User: The target is 5-hydroxyisourate hydrolase: MITTHVLDTAAGRPGKQIAIELERDVGGSWHPVGRGTTDDDGRLRTLTPAGPVEPGTYRIRFATGAYLAALGQTGFFPVVEIQFTVDDGAQHYHVPLLLSPYGYSTYRGS

The starting design is a 72-residue minibinder: GAEDERTILRIIRDTERNGEALVRHNGRPLISLEDLALAVVDFLKEDFTSPESQRLLRRIRRRLERRKRARQ

Structure prediction before any mutation:
Amino acid sequence: MITTHVLDTAAGRPGKQIAIELERDVGGSWHPVGRGTTDDDGRLRTLTPAGPVEPGTYRIRFATGAYLAALGQTGFFPVVEIQFTVDDGAQHYHVPLLLSPYGYSTYRGS
Amino acid sequence: GAEDERTILRIIRDTERNGEALVRHNGRPLISLEDLALAVVDFLKEDFTSPESQRLLRRIRRRLERRKRARQ
């Protein structure tokens, strides 16, 4: 299971209504795995179905430019794209985004 | 674990660096750097639930709260 959570650090608030796409590398091509938008808490819990995911290399893409444009702002990051590996697909992988205008951070949550 | 604590410290450091960059490029942020970092602490508490991580986050919170009061 793969999940995410977005904090808009410039405002100190959840990053609401951010479009997210998740893909897996299959034979050198990115194949769609899931998509959605963050809720009022900045979470997307339904990015993958319940249960195990396939092992492999994944790419999560956050539509950060569109998010900031909807707030009347311009951003340095039109898209934030994070690649990560899944070795044991039975585990939970939480990959959040801490978004600032000129920087971002990510980590694997516990 | 030690890896979780390193991640927490890196994220707090990144938060401070990014807040400083915002000041350099756009002027002062809407909220103080301490309030920004406190929001990040609360965000991390949801993701790092071990007793060790919670103790570290409480210590960071107390330090940030002292710095915030000192600005008064």
């Amino acid at each position: 299971m793969i999940t995410t959570h977005v904090l808009d650090t410039a405002a100190g608030r959840p990053g609401k209504q951010i479009a997210i796409e998740l893909e897996r590398d299959v034979g050198g091509s990115w194949h769609p795995v899931g998509r959605g938008t963050t809720d009022d808490d900045g979470r997307l819990r339904t990015l993958t179905p319940a249960g195990p995911v396939e092992p492999g290399t994944y790419r999560i893409r956050f539509a950060t430019g569109a998010y900031l444009a909807a707030l009347g702002q311009t951003g340095f990051f039109p898209v934030v794209e994070i690649q990560f590996t899944v070795d044991d697909g039975a585990q939970h992988y939480h990959v959040p985004l801490l978004l600032s205008p000129y920087g971002y951070s990510t980590y694997r949550g516990s | 674990g030690a890896e979780d604590e390193r991640t927490i410290l890196r994220i707090i450091r990144d938060t401070e660096r990014n807040g400083e960059a915002l000041v350099r490029h756009n002027g002062r942020p809407l909220i103080s750097l301490e309030d920004l970092a406190l929001a990040v602490v609360d965000f991390l508490k949801e993701d790092f639930t071990s007793p060790e991580s919670q103790r570290l986050l409480r210590r960071i919170r107390r330090r940030l709260e002292r710095r915030k009061r000192a600005r008064q």

How does it sit on the target?

Advisor: All structures and effects on binding here are computed predictions, not measurements. Along binder helix 1, Thr7 and Ile11 lie against target Tyr107, with Ile11 also reaching Leu98. Binder Arg10 and Asp14 hydrogen-bond to the target's Thr106 backbone and Ser105, while binder Asn18, Leu22, His25 and Asn26 follow target residues Ser100 to Gly103.

From binder helix 2, Phe43 nestles among target His5, Val6, Leu7, Pro96, Leu98 and Tyr107. Binder Glu46 pairs with target Arg43, and binder Leu44, Asp47 and Phe48 gather around target Tyr107.

User: The first step makes Phe43Trp and Glu46Gln, changing that nestled ring and the salt bridge to target Arg43. If built, would this variant beat the starting design?

Advisor: Probably not; they are predicted to be even. Trp43 keeps target His5, Val6 and Leu7 and reaches Pro14, but leaves Pro96, Leu98 and Tyr107. Gln46 hydrogen-bonds to target Arg43. The new contacts may offset those lost. The start remains the current lead.

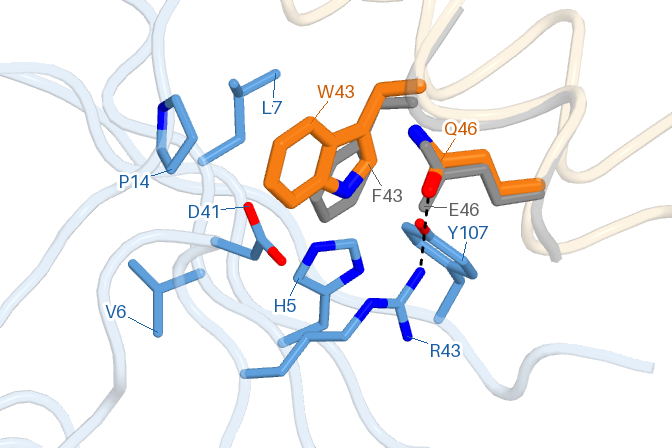
Phe43Trp and Glu46Gln, with old side chains gray, new ones orange, and target residues including His5, Leu7 and Arg43 blue. Here and below, any dashes link polar atoms that lie close in one sampled model; a bond that most other predictions lack is treated as absent in the text.

User: Binder Arg10 bonds to the target's Thr106 backbone, and loop residue Ile31 grazes target Ala10 to Gly12. Does the design bind better with Arg10Tyr and Ile31Tyr?

Advisor: No, the prediction is worse. Tyr31 lies against target Ala10 and Ala11 and bonds to the Ala11 and Gly12 backbone, but Tyr10 finds no lasting partner. Losing the arginine's bond may outweigh the gains.

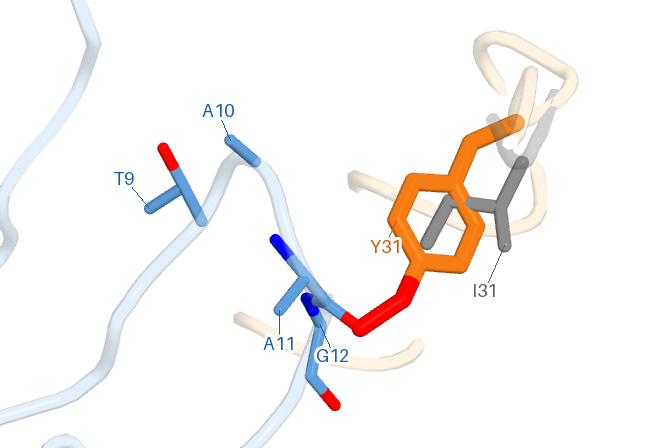
Ile31Tyr beside target Thr9, Ala10, Ala11 and Gly12.

User: Phe43Leu replaces the nestled ring, and Asp47His replaces a residue that bonds to target His94, Tyr107 and Ser110. Do they make the binder less effective?

Advisor: Yes, it is predicted to be far less effective. No reliable placement emerges, so new contacts cannot be described. Removing the ring and the carboxylate together may leave helix 2 poorly anchored.

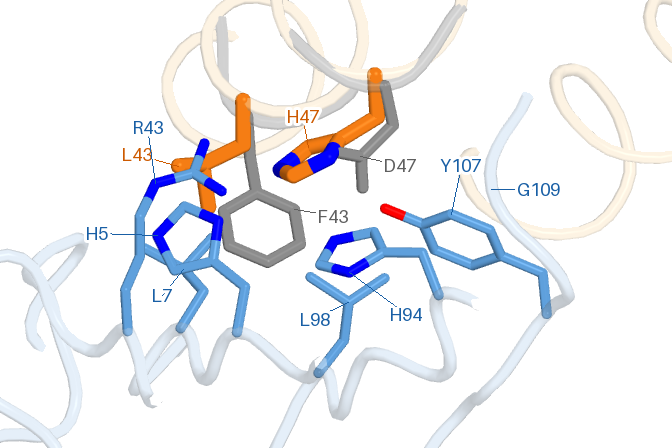
Phe43Leu and Asp47His, laid onto the earlier design's pose, near target His5, Leu7, His94 and Tyr107.

User: Take Phe43Trp alone, at the patch around target Leu7 and Leu98. Claim: it binds better than the current lead. Agree or disagree?

Advisor: Disagree; modelled binding is about equal. The indole hydrogen-bonds to target His5 and retains Val6, Leu7 and Leu98, but gives up Pro96 and Tyr107, while binder Ala39 leaves target Gly12. It looks like an even trade, and Phe43 stays.

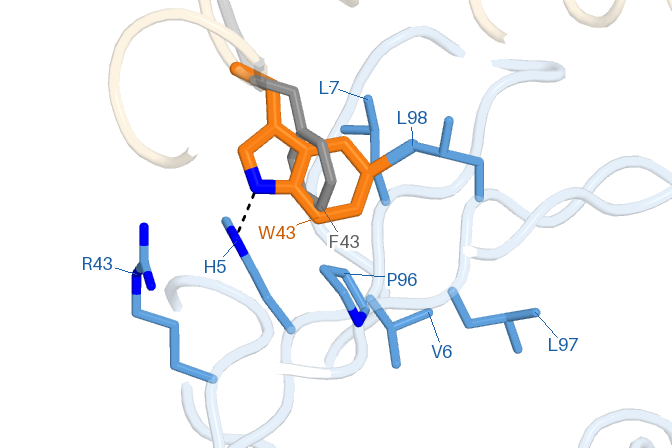
Phe43Trp among target His5, Val6, Leu7, Pro96 and Leu98.

User: Binder Leu64, in helix 3, has no lasting contact with the target. Does Leu64Ala weaken binding?

Advisor: No, it greatly strengthens predicted binding, and this variant becomes the current lead. Ala64 is also off the interface. Binder Ile31 now meets target Ala11, and binder Asp47 gains target Gly109 while losing its His94 bond. A smaller side chain might let the helices settle differently, but the contacts do not explain so large a gain.

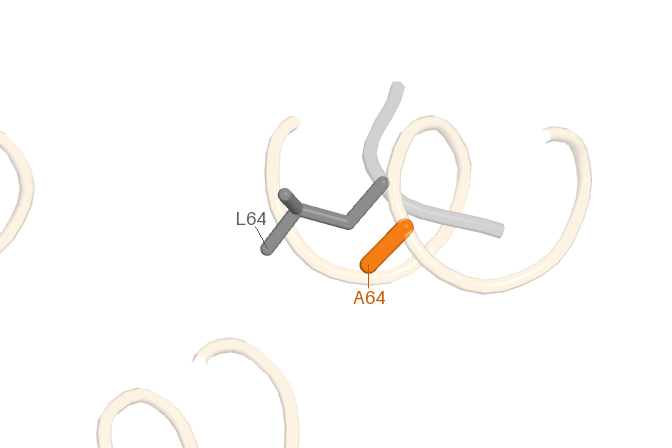
Leu64Ala, with no target residue close enough to draw.

User: Binder His25 rests on target Tyr102, and binder Glu46 pairs with target Arg43. How would binding shift with His25Ile and Glu46Gln?

Advisor: It is expected to weaken greatly. Ile25 still meets Tyr102 and Gln46 hydrogen-bonds to Arg43, but binder Asp14 and Phe43 lose target Ser105 and Tyr107, respectively. Since Glu46Gln appears in an earlier neutral pair, His25Ile is a suspect, though this step does not isolate it.

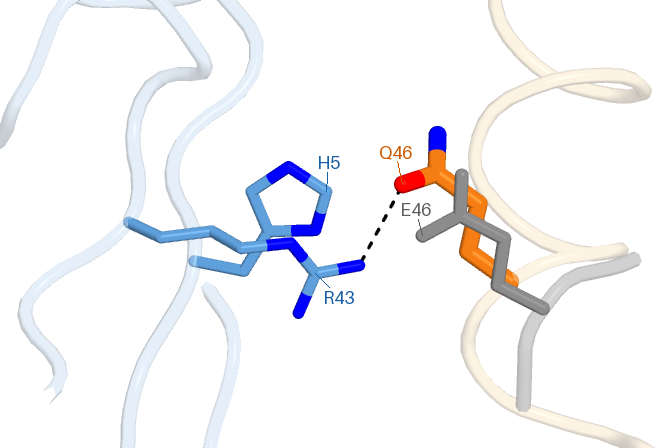
Glu46Gln near target His5 and Arg43.

User: Binder Phe43 still fills its patch, and Asp47 now touches target Tyr107, Gly109 and Ser110. Would a variant with Phe43Ile and Asp47Leu beat the current lead?

Advisor: Probably not; it is computed to fall far short, with no trustworthy bound arrangement. Isoleucine lacks the broad aromatic face and leucine's side chain cannot hydrogen-bond, so either loss could matter.

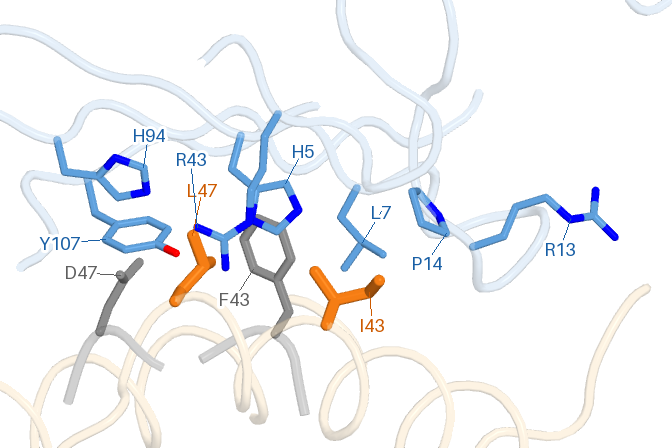
Phe43Ile and Asp47Leu with target His5, Leu7, His94 and Tyr107.

User: Binder Arg58, in helix 3, makes no persistent target contact. Is binding better with Arg58Ala?

Advisor: No, it is predicted to be about the same. Ala58 has no target partner either, so the charge here seems to matter little. The current lead keeps Arg58.

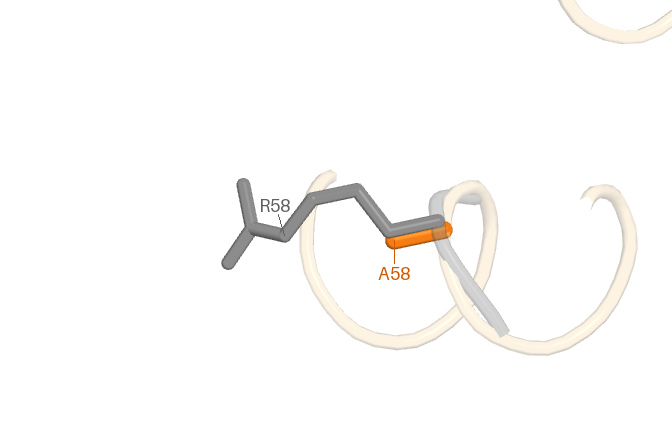
Arg58Ala, with no target residue within drawing range.

User: Binder Val40, in helix 2, lies against target Leu98, and Asp47 bonds to target Tyr107 and Ser110. Do Val40Ser and Asp47Gly render the binder less effective?

Advisor: Yes, predicted binding is far worse. Ser40 only brushes target Leu7. Gly47 bonds to target Ser110 through its backbone but loses Tyr107 and Gly109. Backbone bonds apparently cannot make up for the missing side-chain contacts.

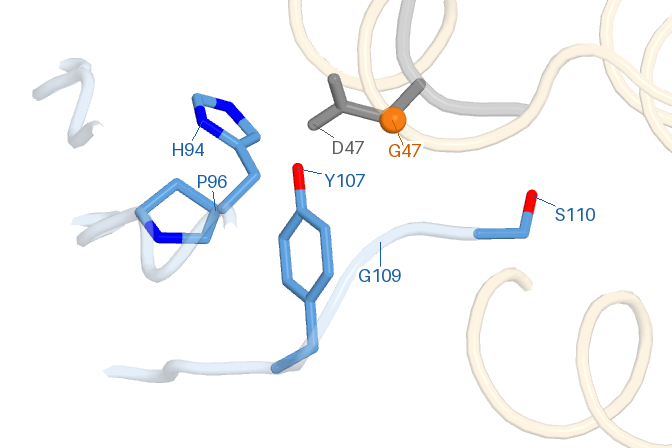
Asp47Gly near target His94, Tyr107, Gly109 and Ser110.

User: Binder Ala21, in helix 1, grazes target Tyr102, and Phe43 spans target His5 to Leu7, Pro96, Leu98 and Tyr107. Claim: Ala21Phe with Phe43Tyr improves on the current lead. Agree or disagree?

Advisor: Disagree; modelled binding is much poorer. Phe21 finds no stable partner. Tyr43 bonds to target His5 and the Val6 and Asp41 backbone and reaches Pro14, but leaves Pro96, Leu98 and Tyr107. Binder Asp14 and Asn18 also lose contacts. Tryptophan makes a similar move without penalty, so the loosening of helix 1 may matter more, whichever mutation causes it.

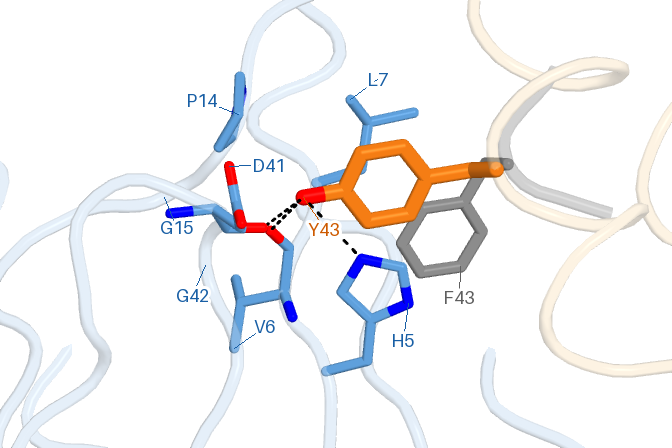
Phe43Tyr near target His5, Val6, Leu7, Pro14 and Asp41.

User: Val40Met changes a binder residue resting on target Leu98. Does it weaken binding?

Advisor: Yes, sharply, in the prediction. Met40 still touches Leu98, but binder Thr7, Arg10 and Asp14 lose their hold on target Tyr107, Thr106 and Ser105. The longer side chain may crowd the interface and push helix 1 away.

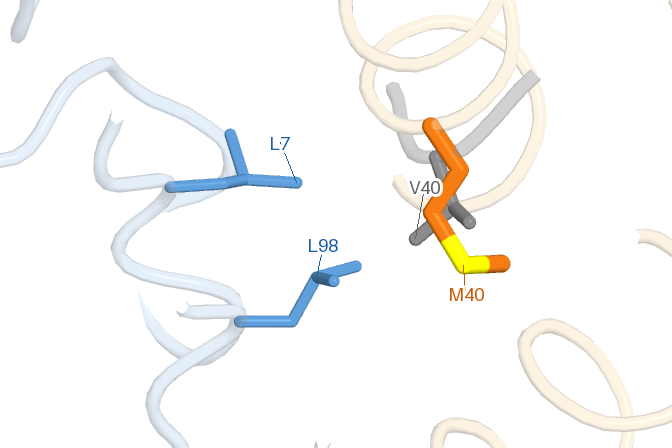
Val40Met beside target Leu7 and Leu98.

User: Binder Ala39, in helix 2, meets target Gly12, and loop residue Phe48 leans on target Tyr107. How would binding shift with Ala39His and Phe48Val?

Advisor: It is predicted to drop steeply. His39 keeps Gly12 and adds a bond to its backbone, but Val48 leaves Tyr107 and only skims target Ser110. Valine may be too short to replace the ring, though the pair leaves the cause open.

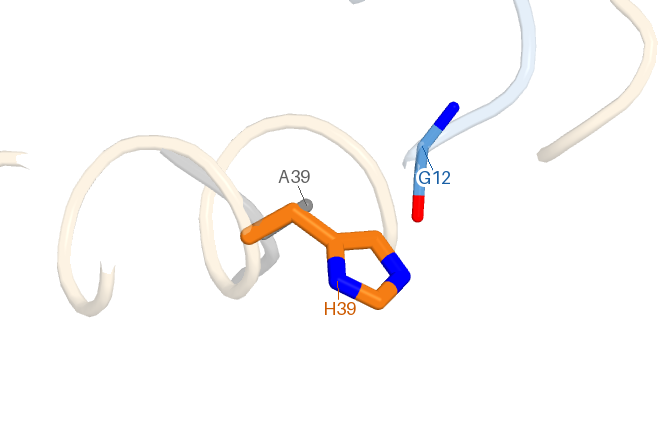
Ala39His next to target Gly12.

User: Binder Asp14 bonds to target Ser105, and binder Asp47 to target Tyr107 and Ser110. If built, would a variant with Asp14Thr and Asp47Glu beat the current lead?

Advisor: Probably not; it is expected to trail far behind. Thr14 hardly reaches Ser105. Glu47 bonds to target His5 and His94 and still lies against Tyr107, but without the hydrogen bond, and binder Arg10 loses target Thr106. The aspartates' exact geometry may matter at either position.

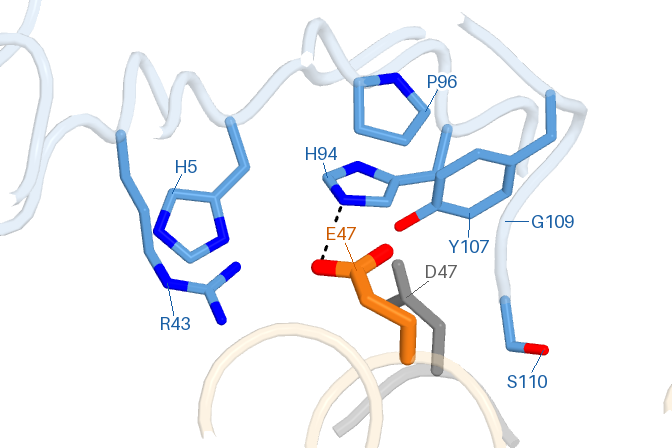
Asp47Glu among target His5, His94, Tyr107 and Ser110.

User: In binder helix 1, Thr15 brushes target Leu98 and Asn18 sits against target Gly103. Does the design bind better with Thr15Tyr and Asn18Arg?

Advisor: No, computed binding is far worse. Tyr15 reaches target Thr9 and Leu98, while Arg18 has no lasting partner. Binder Arg10, Ile11 and Asp14 all lose contacts, suggesting that the added bulk displaces this part of the helix.

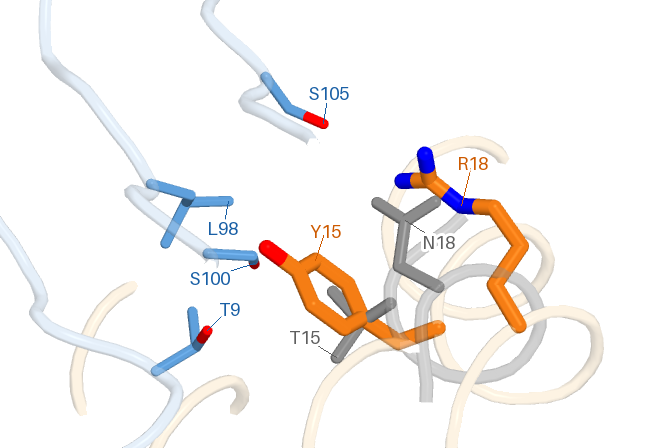
Thr15Tyr and Asn18Arg, with the old binder laid onto the new pose, near target Thr9, Leu98, Ser100 and Ser105.

User: Neither binder Leu33, in helix 2, nor Ser50, in a loop, stays in touch with the target. Do Leu33Pro and Ser50Gly make the binder less effective?

Advisor: No, it is predicted to be more effective, and both mutations join the current lead. Both sites remain off the interface. Binder Asp47 adds a bond to the target's Ser110 backbone, while binder Leu30 leaves target Ala11. Proline restricts a backbone and glycine frees it, so either might help seat helix 2.

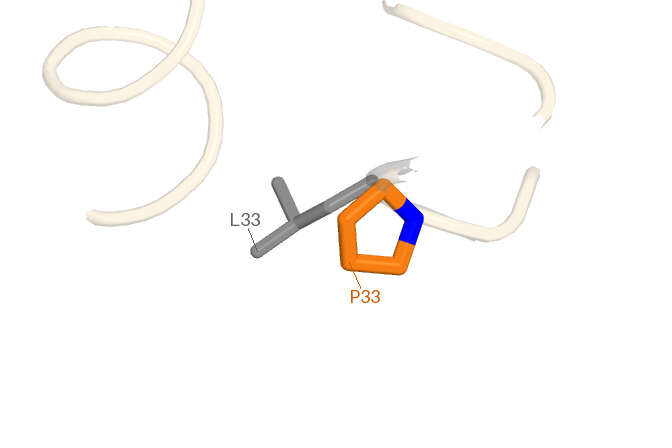
Leu33Pro, with no target residue near enough to show.

User: Binder Leu22 touches target Ala10 and Pro101, and Asp47 holds target Tyr107, Gly109 and Ser110. Claim: Leu22Ser with Asp47Glu gives a better binder. Agree or disagree?

Advisor: Disagree; predicted binding is much weaker. Ser22 keeps only Pro101, and binder Asn26 loses its bond to the target's Thr74 backbone. Glu47 bonds to target His5, His94 and Tyr107 but gives up Gly109 and the Ser110 backbone. Both glutamate variants fare badly, hinting that it is too long, though each carries a second mutation.

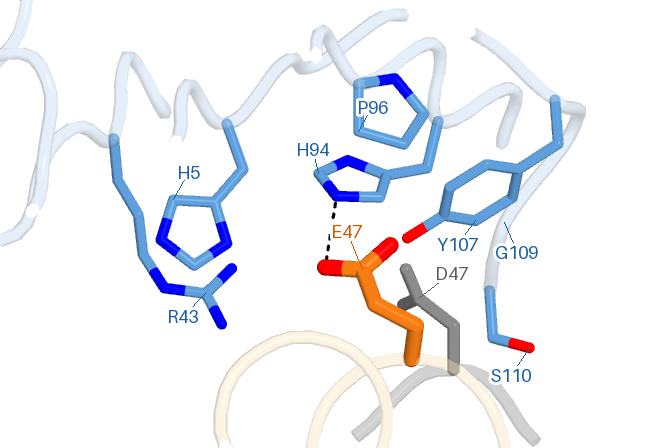
Asp47Glu with target His5, His94, Tyr107, Gly109 and Ser110.

User: Binder loop residue Pro29 has no regular target partner, and Leu36, in helix 2, rests on target Thr9. Do Pro29Ala and Leu36Gln weaken binding?

Advisor: No, they strengthen modelled binding, and both are carried forward. Ala29 stays off the target and Gln36 only grazes Thr9. Binder Val40 now reaches Thr9, and binder Ile31 takes over target Ala10 from Leu22. A freer loop or the loss of leucine may let these neighbors settle closer.

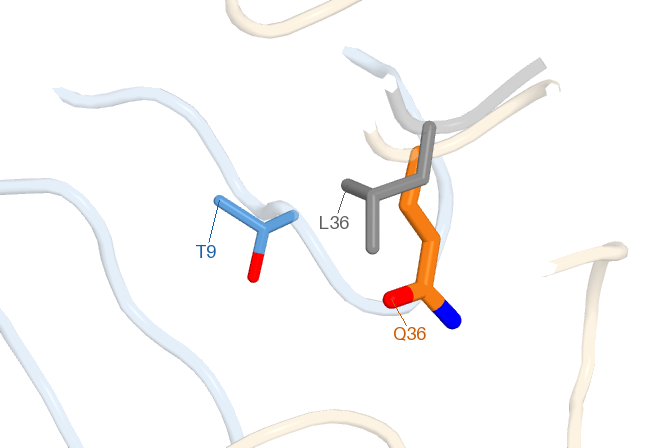
Leu36Gln beside target Thr9.

User: Binder Phe48 lies against target Tyr107. How would binding shift with Phe48Tyr?

Advisor: It is not expected to shift. Tyr48 keeps the same contact, so the hydroxyl seems to add little. Phe48 stays.

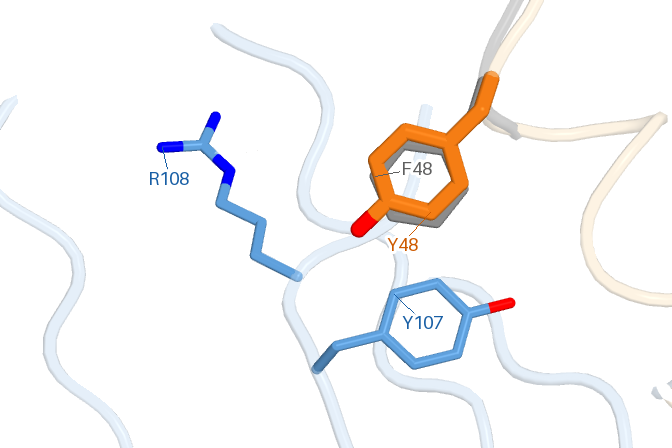
Phe48Tyr near target Tyr107 and Arg108.

User: Which design is best overall?

Advisor: The one carrying Pro29Ala, Leu33Pro, Leu36Gln, Ser50Gly and Leu64Ala. It is predicted to bind far better than the start, with a confidently modelled interface. Its sequence is: GAEDERTILRIIRDTERNGEALVRHNGRALISPEDQALAVVDFLKEDFTGPESQRLLRRIRRRAERRKRARQ

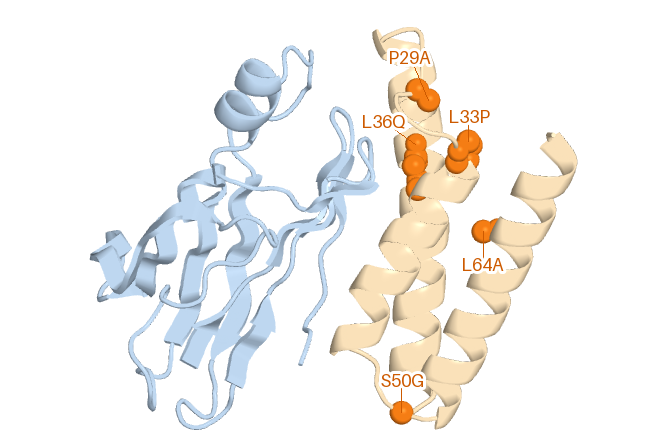
The final complex, with the target pale blue, the binder pale orange, and side chains that differ from the start as orange spheres.

User: What does this target want from a binder?

Advisor: The predictions favor an aromatic ring at binder position 43, phenylalanine or tryptophan, against the patch around target Leu7. Around target Tyr107, they favor a short aspartate at binder 47 and phenylalanine or tyrosine at 48. Compact, nonpolar Val40 suits target Leu98. In helix 1, they favor keeping the hydrogen bonds of Arg10 and Asp14, with Ile11, Asn18, Leu22 and His25 lying close against the target.

They disfavor methionine at 40 and, on the less certain evidence of paired mutations, aliphatic residues at 43, replacements for Asp47, valine at 48 and extra bulk at 15 and 18. Added hydrogen bonds are no guarantee of improvement. The predicted gains all come from positions outside the interface or at its edge, with the central side chains left in place.